Mutations in a three-helix minibinder against a PepSY domain

The target was a PepSY domain-containing protein from Saccharospirillum.

Target sequence: MLRLLGLTLATALYTVMLTAPVSAENHPCTGAGLPLTTEGAVVQAAECLYSGRVVKVERAGSGSNWVYRLRILLEGGRVRSVDFDPASGQPVNPADRP

Starting minibinder, 85 residues: NNYYIMSLEEIFKYFMRLLRKIEKRGNDEEAIEAIEDFLEFLKEEMEEILREGGEDDEEEYEKYIRLRRYYKELKRLLREIENES

A model of the two together, with the target as the first chain:
Amino acid sequence: MLRLLGLTLATALYTVMLTAPVSAENHPCTGAGLPLTTEGAVVQAAECLYSGRVVKVERAGSGSNWVYRLRILLEGGRVRSVDFDPASGQPVNPADRP
Amino acid sequence: NNYYIMSLEEIFKYFMRLLRKIEKRGNDEEAIEAIEDFLEFLKEEMEEILREGGEDDEEEYEKYIRLRRYYKELKRLLREIENES
């Protein structure tokens, strides 16, 4: 009896803990957790957002204030250069957002 | 540092595939604009290699030669498209 009640309480708490924090930021296009912690995740996010292929990756800036600079070949054949913030998973410049 | 996430050959083949799709739509201006953008990308890459002393680095020099070959091929294609339009 007590073991059954303890099991149901633990299950409910476990379920709530798995779903409770909606504050976990996920990238709106790829679903990856934010901040993006790998270059691969950054590339996938940019390819998803721009519907294109990242062909080159650079680091722009210095010290702890660098960003990813991506060269993206868009589906329309055009080449775009975008500075990308791993923390938000979005272009640094809002005007570059698709 | 700086690097390509696809081989230069894969990048070029992918661009050519996109260009063929544009040409099927019959819009020469769109094709010209795409080629001009990609030519600028190739030129910037070649200039970067030279700026960083890449002619003294065997691997970087091979990248430069390959980029130059693609550039020349697309310049020729651009002229052909412009002459037909």

The site posed a mixed chemical problem. It lay on two stretches of target strand, R53 to E59 and R71 to V79, the second interrupted by a short loop at E75 and G76. Nonpolar side chains (V55, V57, L73, V79) alternated with charged ones: K56, R71 and R78 were positive, E58 and E75 negative. A binder therefore had to cover greasy patches without stranding charges beside them. The starting design met the site with an N-terminal strand, a loop and two helices, while its third helix made no steady contact. Structures and changes in binding alike were computed, never measured; plausible as they may look, they remain predictions. In each step, mutations were made in the best design so far, called the parent.

1. The first step combined Y3→T, in the binder's strand, with F15→H, in its first helix. Binding was predicted to stay about the same, and the parent was kept. Y3 had packed on target E39 and hydrogen-bonded to it; T3 lost both contacts but kept the backbone pairing with V57. H15 still packed on L73 and G77 and added a hydrogen bond to the backbone of G77. That new polar contact may have offset the loss at E39.

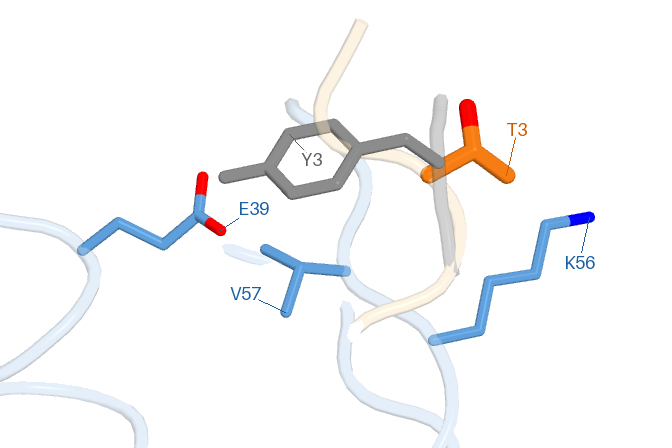
Close-up of Y3→T, with the old side chain in gray, the new one in orange and target residues E39, K56 and V57 in blue. Only one of the repeated predictions is pictured each time, with dashes for its possible hydrogen bonds; the text follows the consensus of the predictions, so the two can differ.

2. Next, Y3→N, L18→Y, I22→Q and F38→M were introduced together. The set was predicted to diminish binding severely, and the parent stayed. N3 exchanged E39 for K56 while keeping its backbone pairing with V57. In helix 1, L18 had covered L73, E75 and G77; Y18 reached G76 and G77 instead, with a hydrogen bond to the backbone of G76. F15 also lost L73, so weaker nonpolar cover there may have contributed. Q22 and M38 had replaced residues with only marginal contacts.

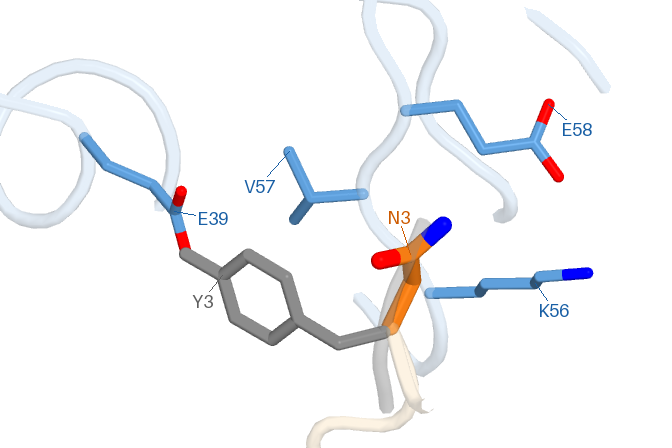
Close-up of Y3→N with target residues E39, K56, V57 and E58.

3. Y4→F, F38→L, F41→W and E44→D followed. Together they were expected to reduce affinity, so none was carried forward. F4 packed on target K56 as Y4 had, and the bulkier W41, in helix 2, still covered V55, R71 and V79. The clearest loss was at position 44, where the shorter acid no longer formed the salt bridge with R71. That lost charge pairing may have mattered, though the step did not isolate it.

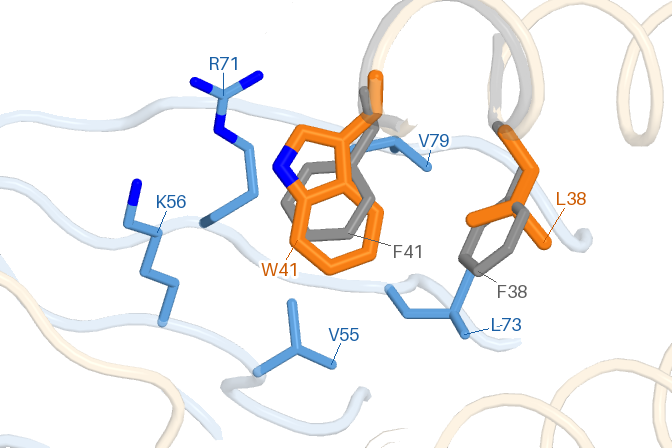
Close-up of F41→W and F38→L with target residues V55, K56, R71, L73 and V79.

4. The fourth step joined F15→Y, L18→F, E30→Q and F41→A. A large drop in affinity was predicted, and the parent was retained. F15 and L18 had covered L73 and G77, while F41 had packed on V55, R71 and V79; E30 had only grazed G76. The model could not place the variant reliably, so its new contacts are unknown. Alanine's small side chain could hardly replace the nonpolar cover of F41, which is one possible cause among four mutations.

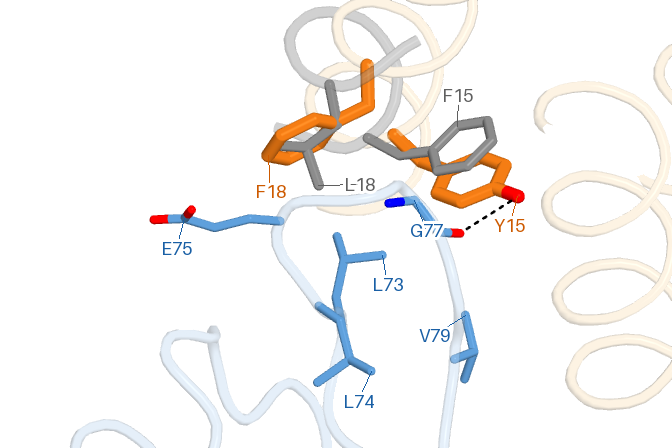
Close-up of L18→F and F15→Y with target residues L73, L74, E75, G77 and V79.

5. N2→Y, L18→M, F38→L and E45→Q were then tried as a set, which was predicted to diminish binding strongly; the parent stood. Y2 kept its packing on target K56 and E58, but M18 held only E75, losing L73 and G77. E45, in helix 2, had formed salt bridges with K56 and R71. Neutral Q45 kept just a hydrogen bond to K56, and this loss of charge pairing may have added to the damage.

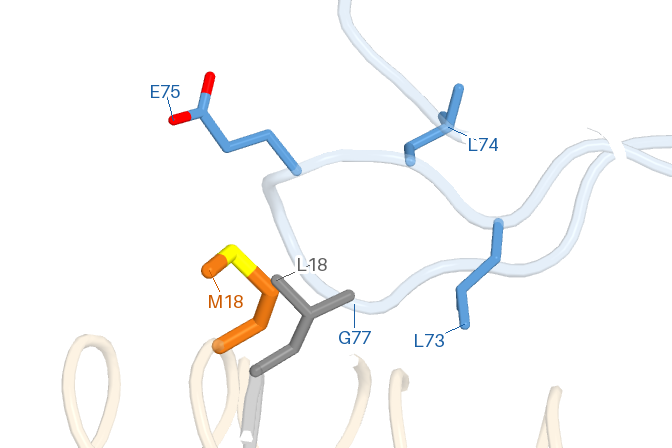
Close-up of L18→M with target residues L73, L74, E75 and G77.

6. I5→S, in the loop after the strand, was paired with F38→M, in helix 2. The pair was predicted to boost binding, and both mutations were carried forward into a new parent. The change at position 5 looked costly: I5 had packed on target V43, V54 and V57 and paired through its backbone with V55, whereas S5 only brushed V54. Elsewhere, M38 packed on L73, and D37 gained packing on V79 and a hydrogen bond to its backbone. These gains in helix 2 may have outweighed the losses, but the two mutations were not separated.

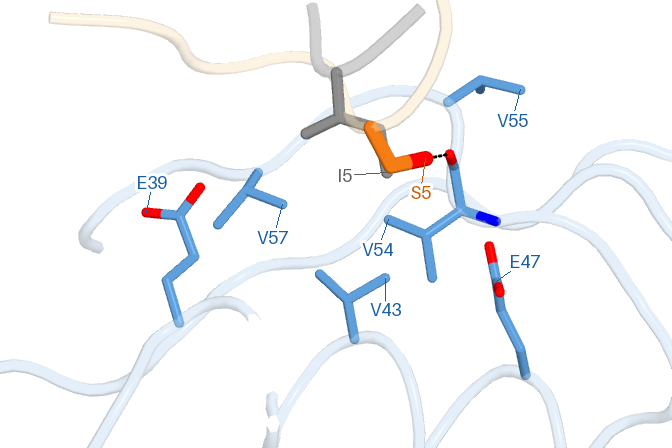
Close-up of I5→S with target residues E39, V43, E47, V54, V55 and V57.

7. Onto that parent went Y3→A, Y4→M, Y14→E and G54→L. Affinity was again expected to be enhanced, and all four mutations were carried forward. A3 gave up Y3's packing on target E39 but paired through its backbone with V57. M4 touched V55 and K56 only lightly, and E14, in helix 1, kept L73 while losing R53. S5 now packed on V54, though M38 lost L73. L54 lay away from the target. On balance these contacts do not explain the gain, and no single mutation can be credited.

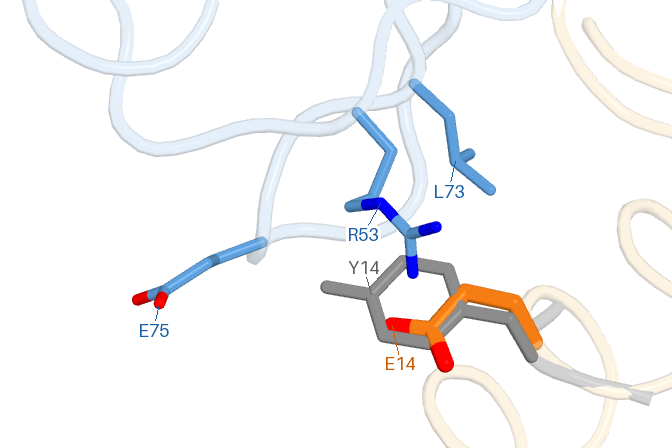
Close-up of Y14→E with target residues R53, L73 and E75.

8. M6→V, in the loop, and E44→D, in helix 2, came next. The pair was predicted to diminish binding, so the parent remained. M6 had packed on target R53 and V55; V6 kept only R53, and neighboring S5 lost both its packing on V54 and its hydrogen bond to that residue's backbone. D44 did keep the salt bridge with R71. The smaller valine probably covered less of the nonpolar surface.

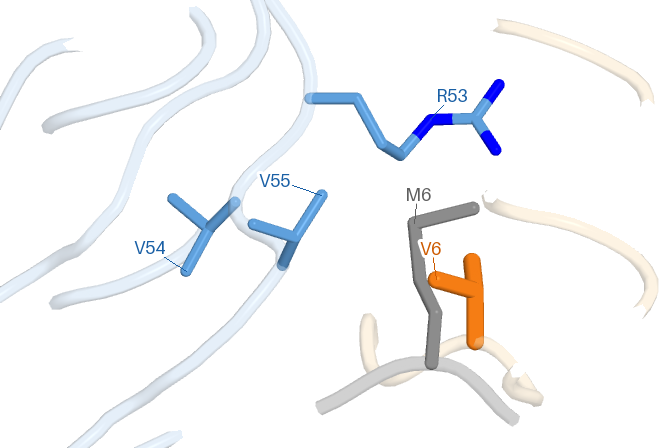
Close-up of M6→V with target residues R53, V54 and V55.

9. M6→V returned, this time with E58→P in the third helix. Affinity was expected to fall, and the parent was kept. V6 now had only a slight touch on target R53 and none on V55, and S5 again lost V54. Position 58 made no steady contact before or after. Reduced cover from the shorter side chain again fits the result, although an effect of proline on the binder's own fold cannot be excluded.

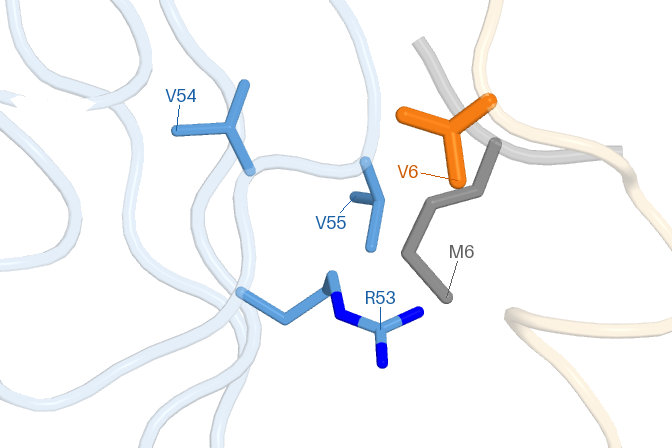
Close-up of M6→V, made alongside E58→P, with target residues R53, V54 and V55.

10. E33→G, in helix 2, was combined with L77→I, in helix 3. Predicted binding was essentially unchanged, and the parent was not replaced. E33 had packed on target R78 and formed a salt bridge with it; G33 kept only a hydrogen bond from its own backbone to R78. S5 lost its contacts with V54, and position 77 touched nothing on the target. D37 also paired with R78 in the parent, which may be why E33 could be spared.

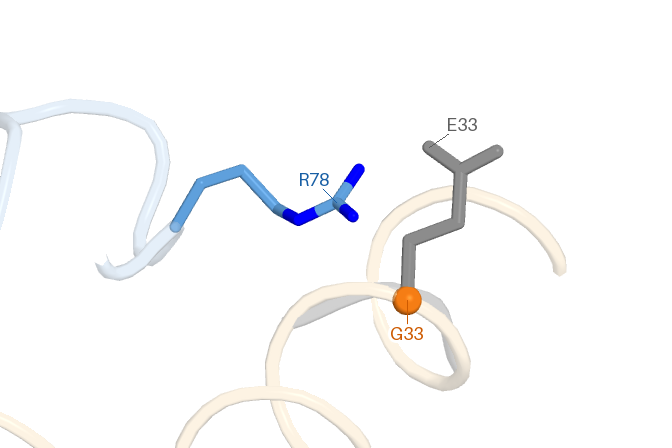
Close-up of E33→G with target residue R78.

11. A related set comprised E30→G, E33→A, R69→E and L77→I. It too was expected to leave affinity roughly level, and the parent stayed in place. A33 still packed on target R78 but could not form the salt bridge, while G30 gave up a marginal contact with G76. Positions 69 and 77 were clear of the target. As before, the acid at D37 may have made the one at position 33 redundant.

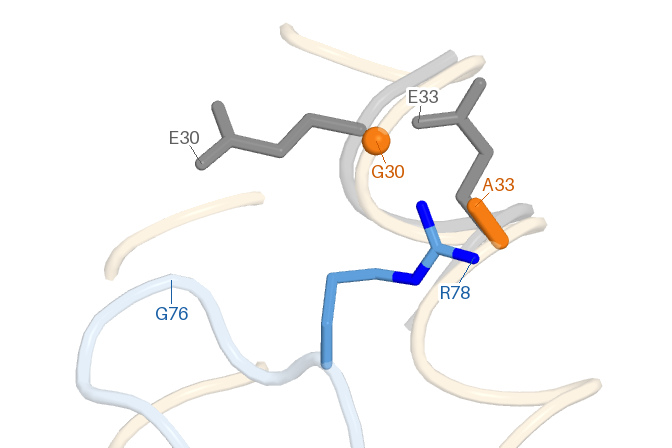
Close-up of E33→A and E30→G with target residues G76 and R78.

12. N2→H, S5→D, F15→D and A34→P were made together. The prediction was a severe loss of binding, and the parent was retained. In the parent, N2 packed on target E58, S5 engaged V54, F15 covered L73 and A34 lay against G77. No trustworthy placement emerged for the variant, so the fate of these contacts is unknown. Proline is poorly tolerated within a helix, so P34 may have disturbed helix 2, but the other three changes remain equally open to suspicion.

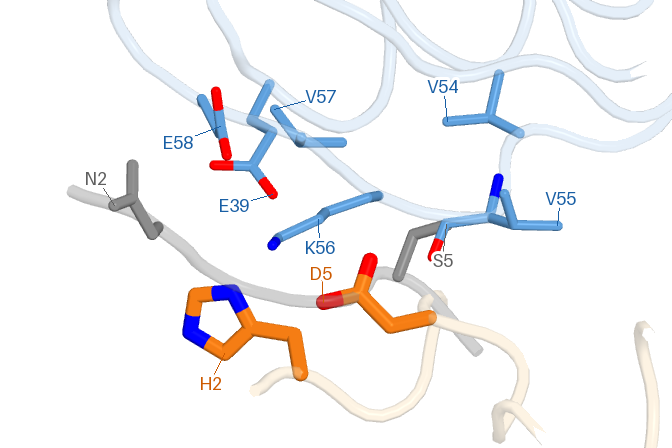
Close-up of S5→D and N2→H with target residues E39, V54, V55, K56, V57 and E58.

13. F15→D was tried again, now with E33→H. Binding was predicted to be greatly diminished, leaving the parent unchanged. F15 had packed on target L73, and E33 had paired with R78. The variant's position on the target was again uncertain. A charged aspartate is a poor match for nonpolar L73, which offers a likely reason, though H33 was changed at the same time.

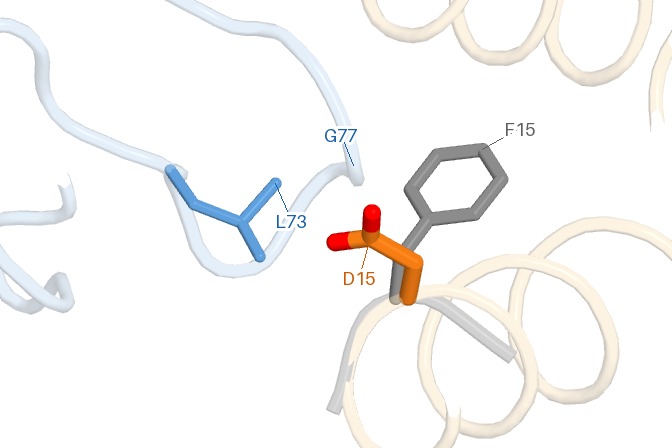
Close-up of F15→D, the variant laid onto the parent's pose, with target residues L73 and G77.

14. A3→I, I11→W, F41→Y and E45→R made up the next set. It was expected to reduce affinity sharply, and the parent held. Previously, A3 paired through its backbone with target V57, I11 packed on V55, F41 covered V55, K56 and R71, and E45 formed a salt bridge with K56. The variant's pose could not be modelled with confidence. R45 would set a positive charge near positive K56, a plausible source of repulsion within a set that was never untangled.

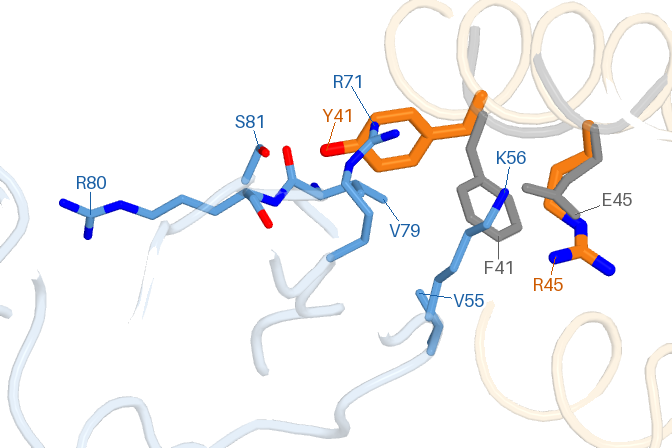
Close-up of F41→Y and E45→R, the variant laid onto the parent's pose, with target residues V55, K56, R71, V79, R80 and S81.

15. M6→V appeared once more, with E14→I, E30→G and E44→D. The combination was predicted to diminish binding heavily, and nothing was carried forward. V6 kept target R53 but lost V55, and F41 lost its packing on K56. I14 packed on both R53 and L73, more than E14 had done, while D44 preserved the salt bridge with R71. Valine's smaller nonpolar surface may have contributed, but the listed contacts hardly account for so large a fall.

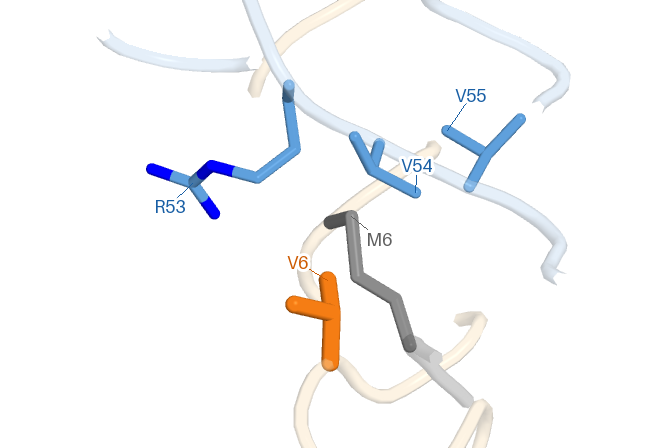
Close-up of M6→V with target residues R53, V54 and V55.

16. E29→K, Y61→R, R66→D and R76→K altered the binder's surface charge, the first in helix 2 and the rest in helix 3. Predicted affinity barely moved, and the parent was kept. None of the four positions made steady contact with the target before or after. Their distance from the interface is the likely reason that even reversed charges mattered little.

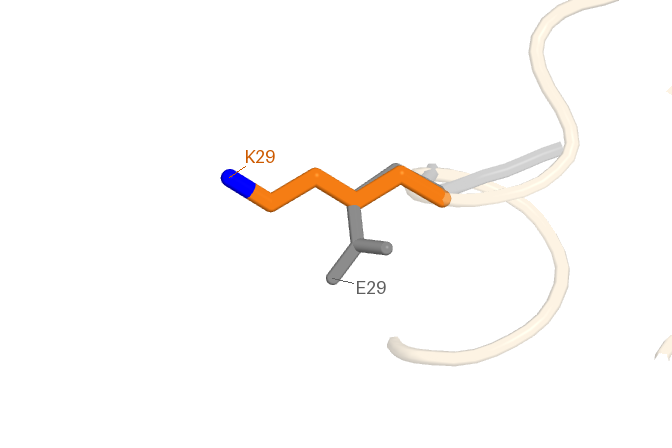
Close-up of E29→K, where no target residue is close enough to be drawn.

17. I11→V and F15→Y, both in helix 1, were made as a pair. A marked loss of binding was predicted, so the parent stood. V11 still packed on target V55, and Y15 still packed on L73. M4 even gained packing on K56, and S5 gained a backbone pairing with V55. The contacts therefore do not explain the result.

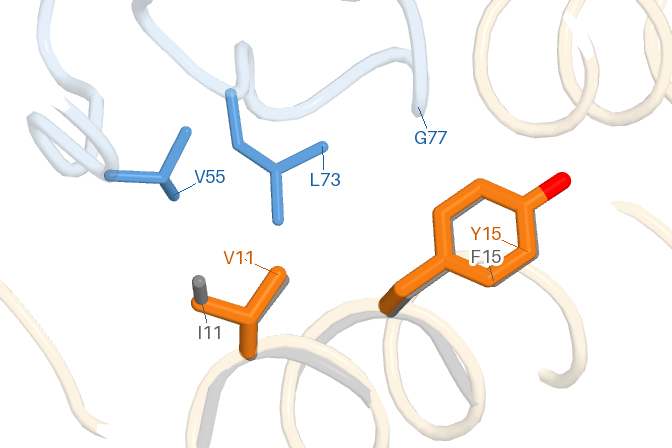
Close-up of I11→V and F15→Y with target residues V55, L73 and G77.

The best design was thus the parent formed in step 7. It carried Y3→A, Y4→M, I5→S, Y14→E, F38→M and G54→L, and was predicted to bind better than the starting design.

Best design: NNAMSMSLEEIFKEFMRLLRKIEKRGNDEEAIEAIEDMLEFLKEEMEEILREGLEDDEEEYEKYIRLRRYYKELKRLLREIENES

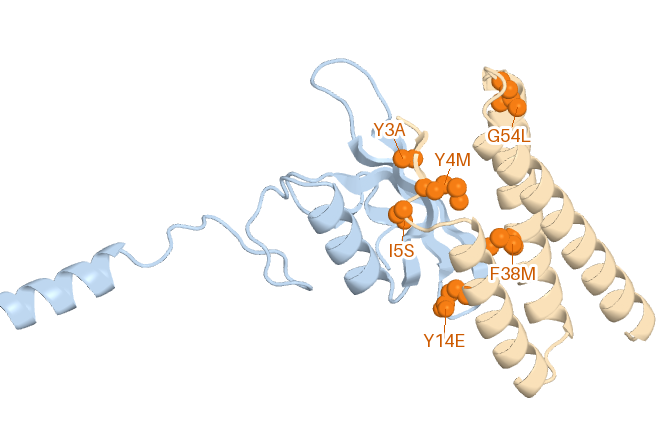
The whole complex of the best design, with the target in pale blue, the binder in pale orange and the side chains that differ from the start as orange spheres.

What this target wants from a binder, as far as the predictions show, is a nonpolar core framed by acids. Along the R53 to E58 strand, they favored backbone pairing with V57 at position 3, where a small side chain sufficed, and serine at position 5 within a successful pair. Methionine at position 6 covered R53 and V55; valine there accompanied a predicted loss every time, though never alone. I11 and F41 covered V55, while F15 and L18 covered L73. Every substitution tried at 11, 18 or 41 came in a set predicted to weaken binding, as did tyrosine or aspartate at 15, although histidine at 15 was tolerated in the starting design.

Around this core, the basic residues called for acids: D37 for R78, E44 for R71, and E45 and E48 for K56. Positions 37 and 48 were never varied, so their importance is inferred from contacts alone. The acid at 33 seemed dispensable, since glycine and alanine were both tolerated. The predictions advise against a charge facing L73, a basic residue facing K56, and trimming the nonpolar side chains over V55. Surface positions away from the target offered more freedom. Because nearly every lesson comes from combined mutations, single changes at 6, 15, 18 and 45 would be the most informative tests.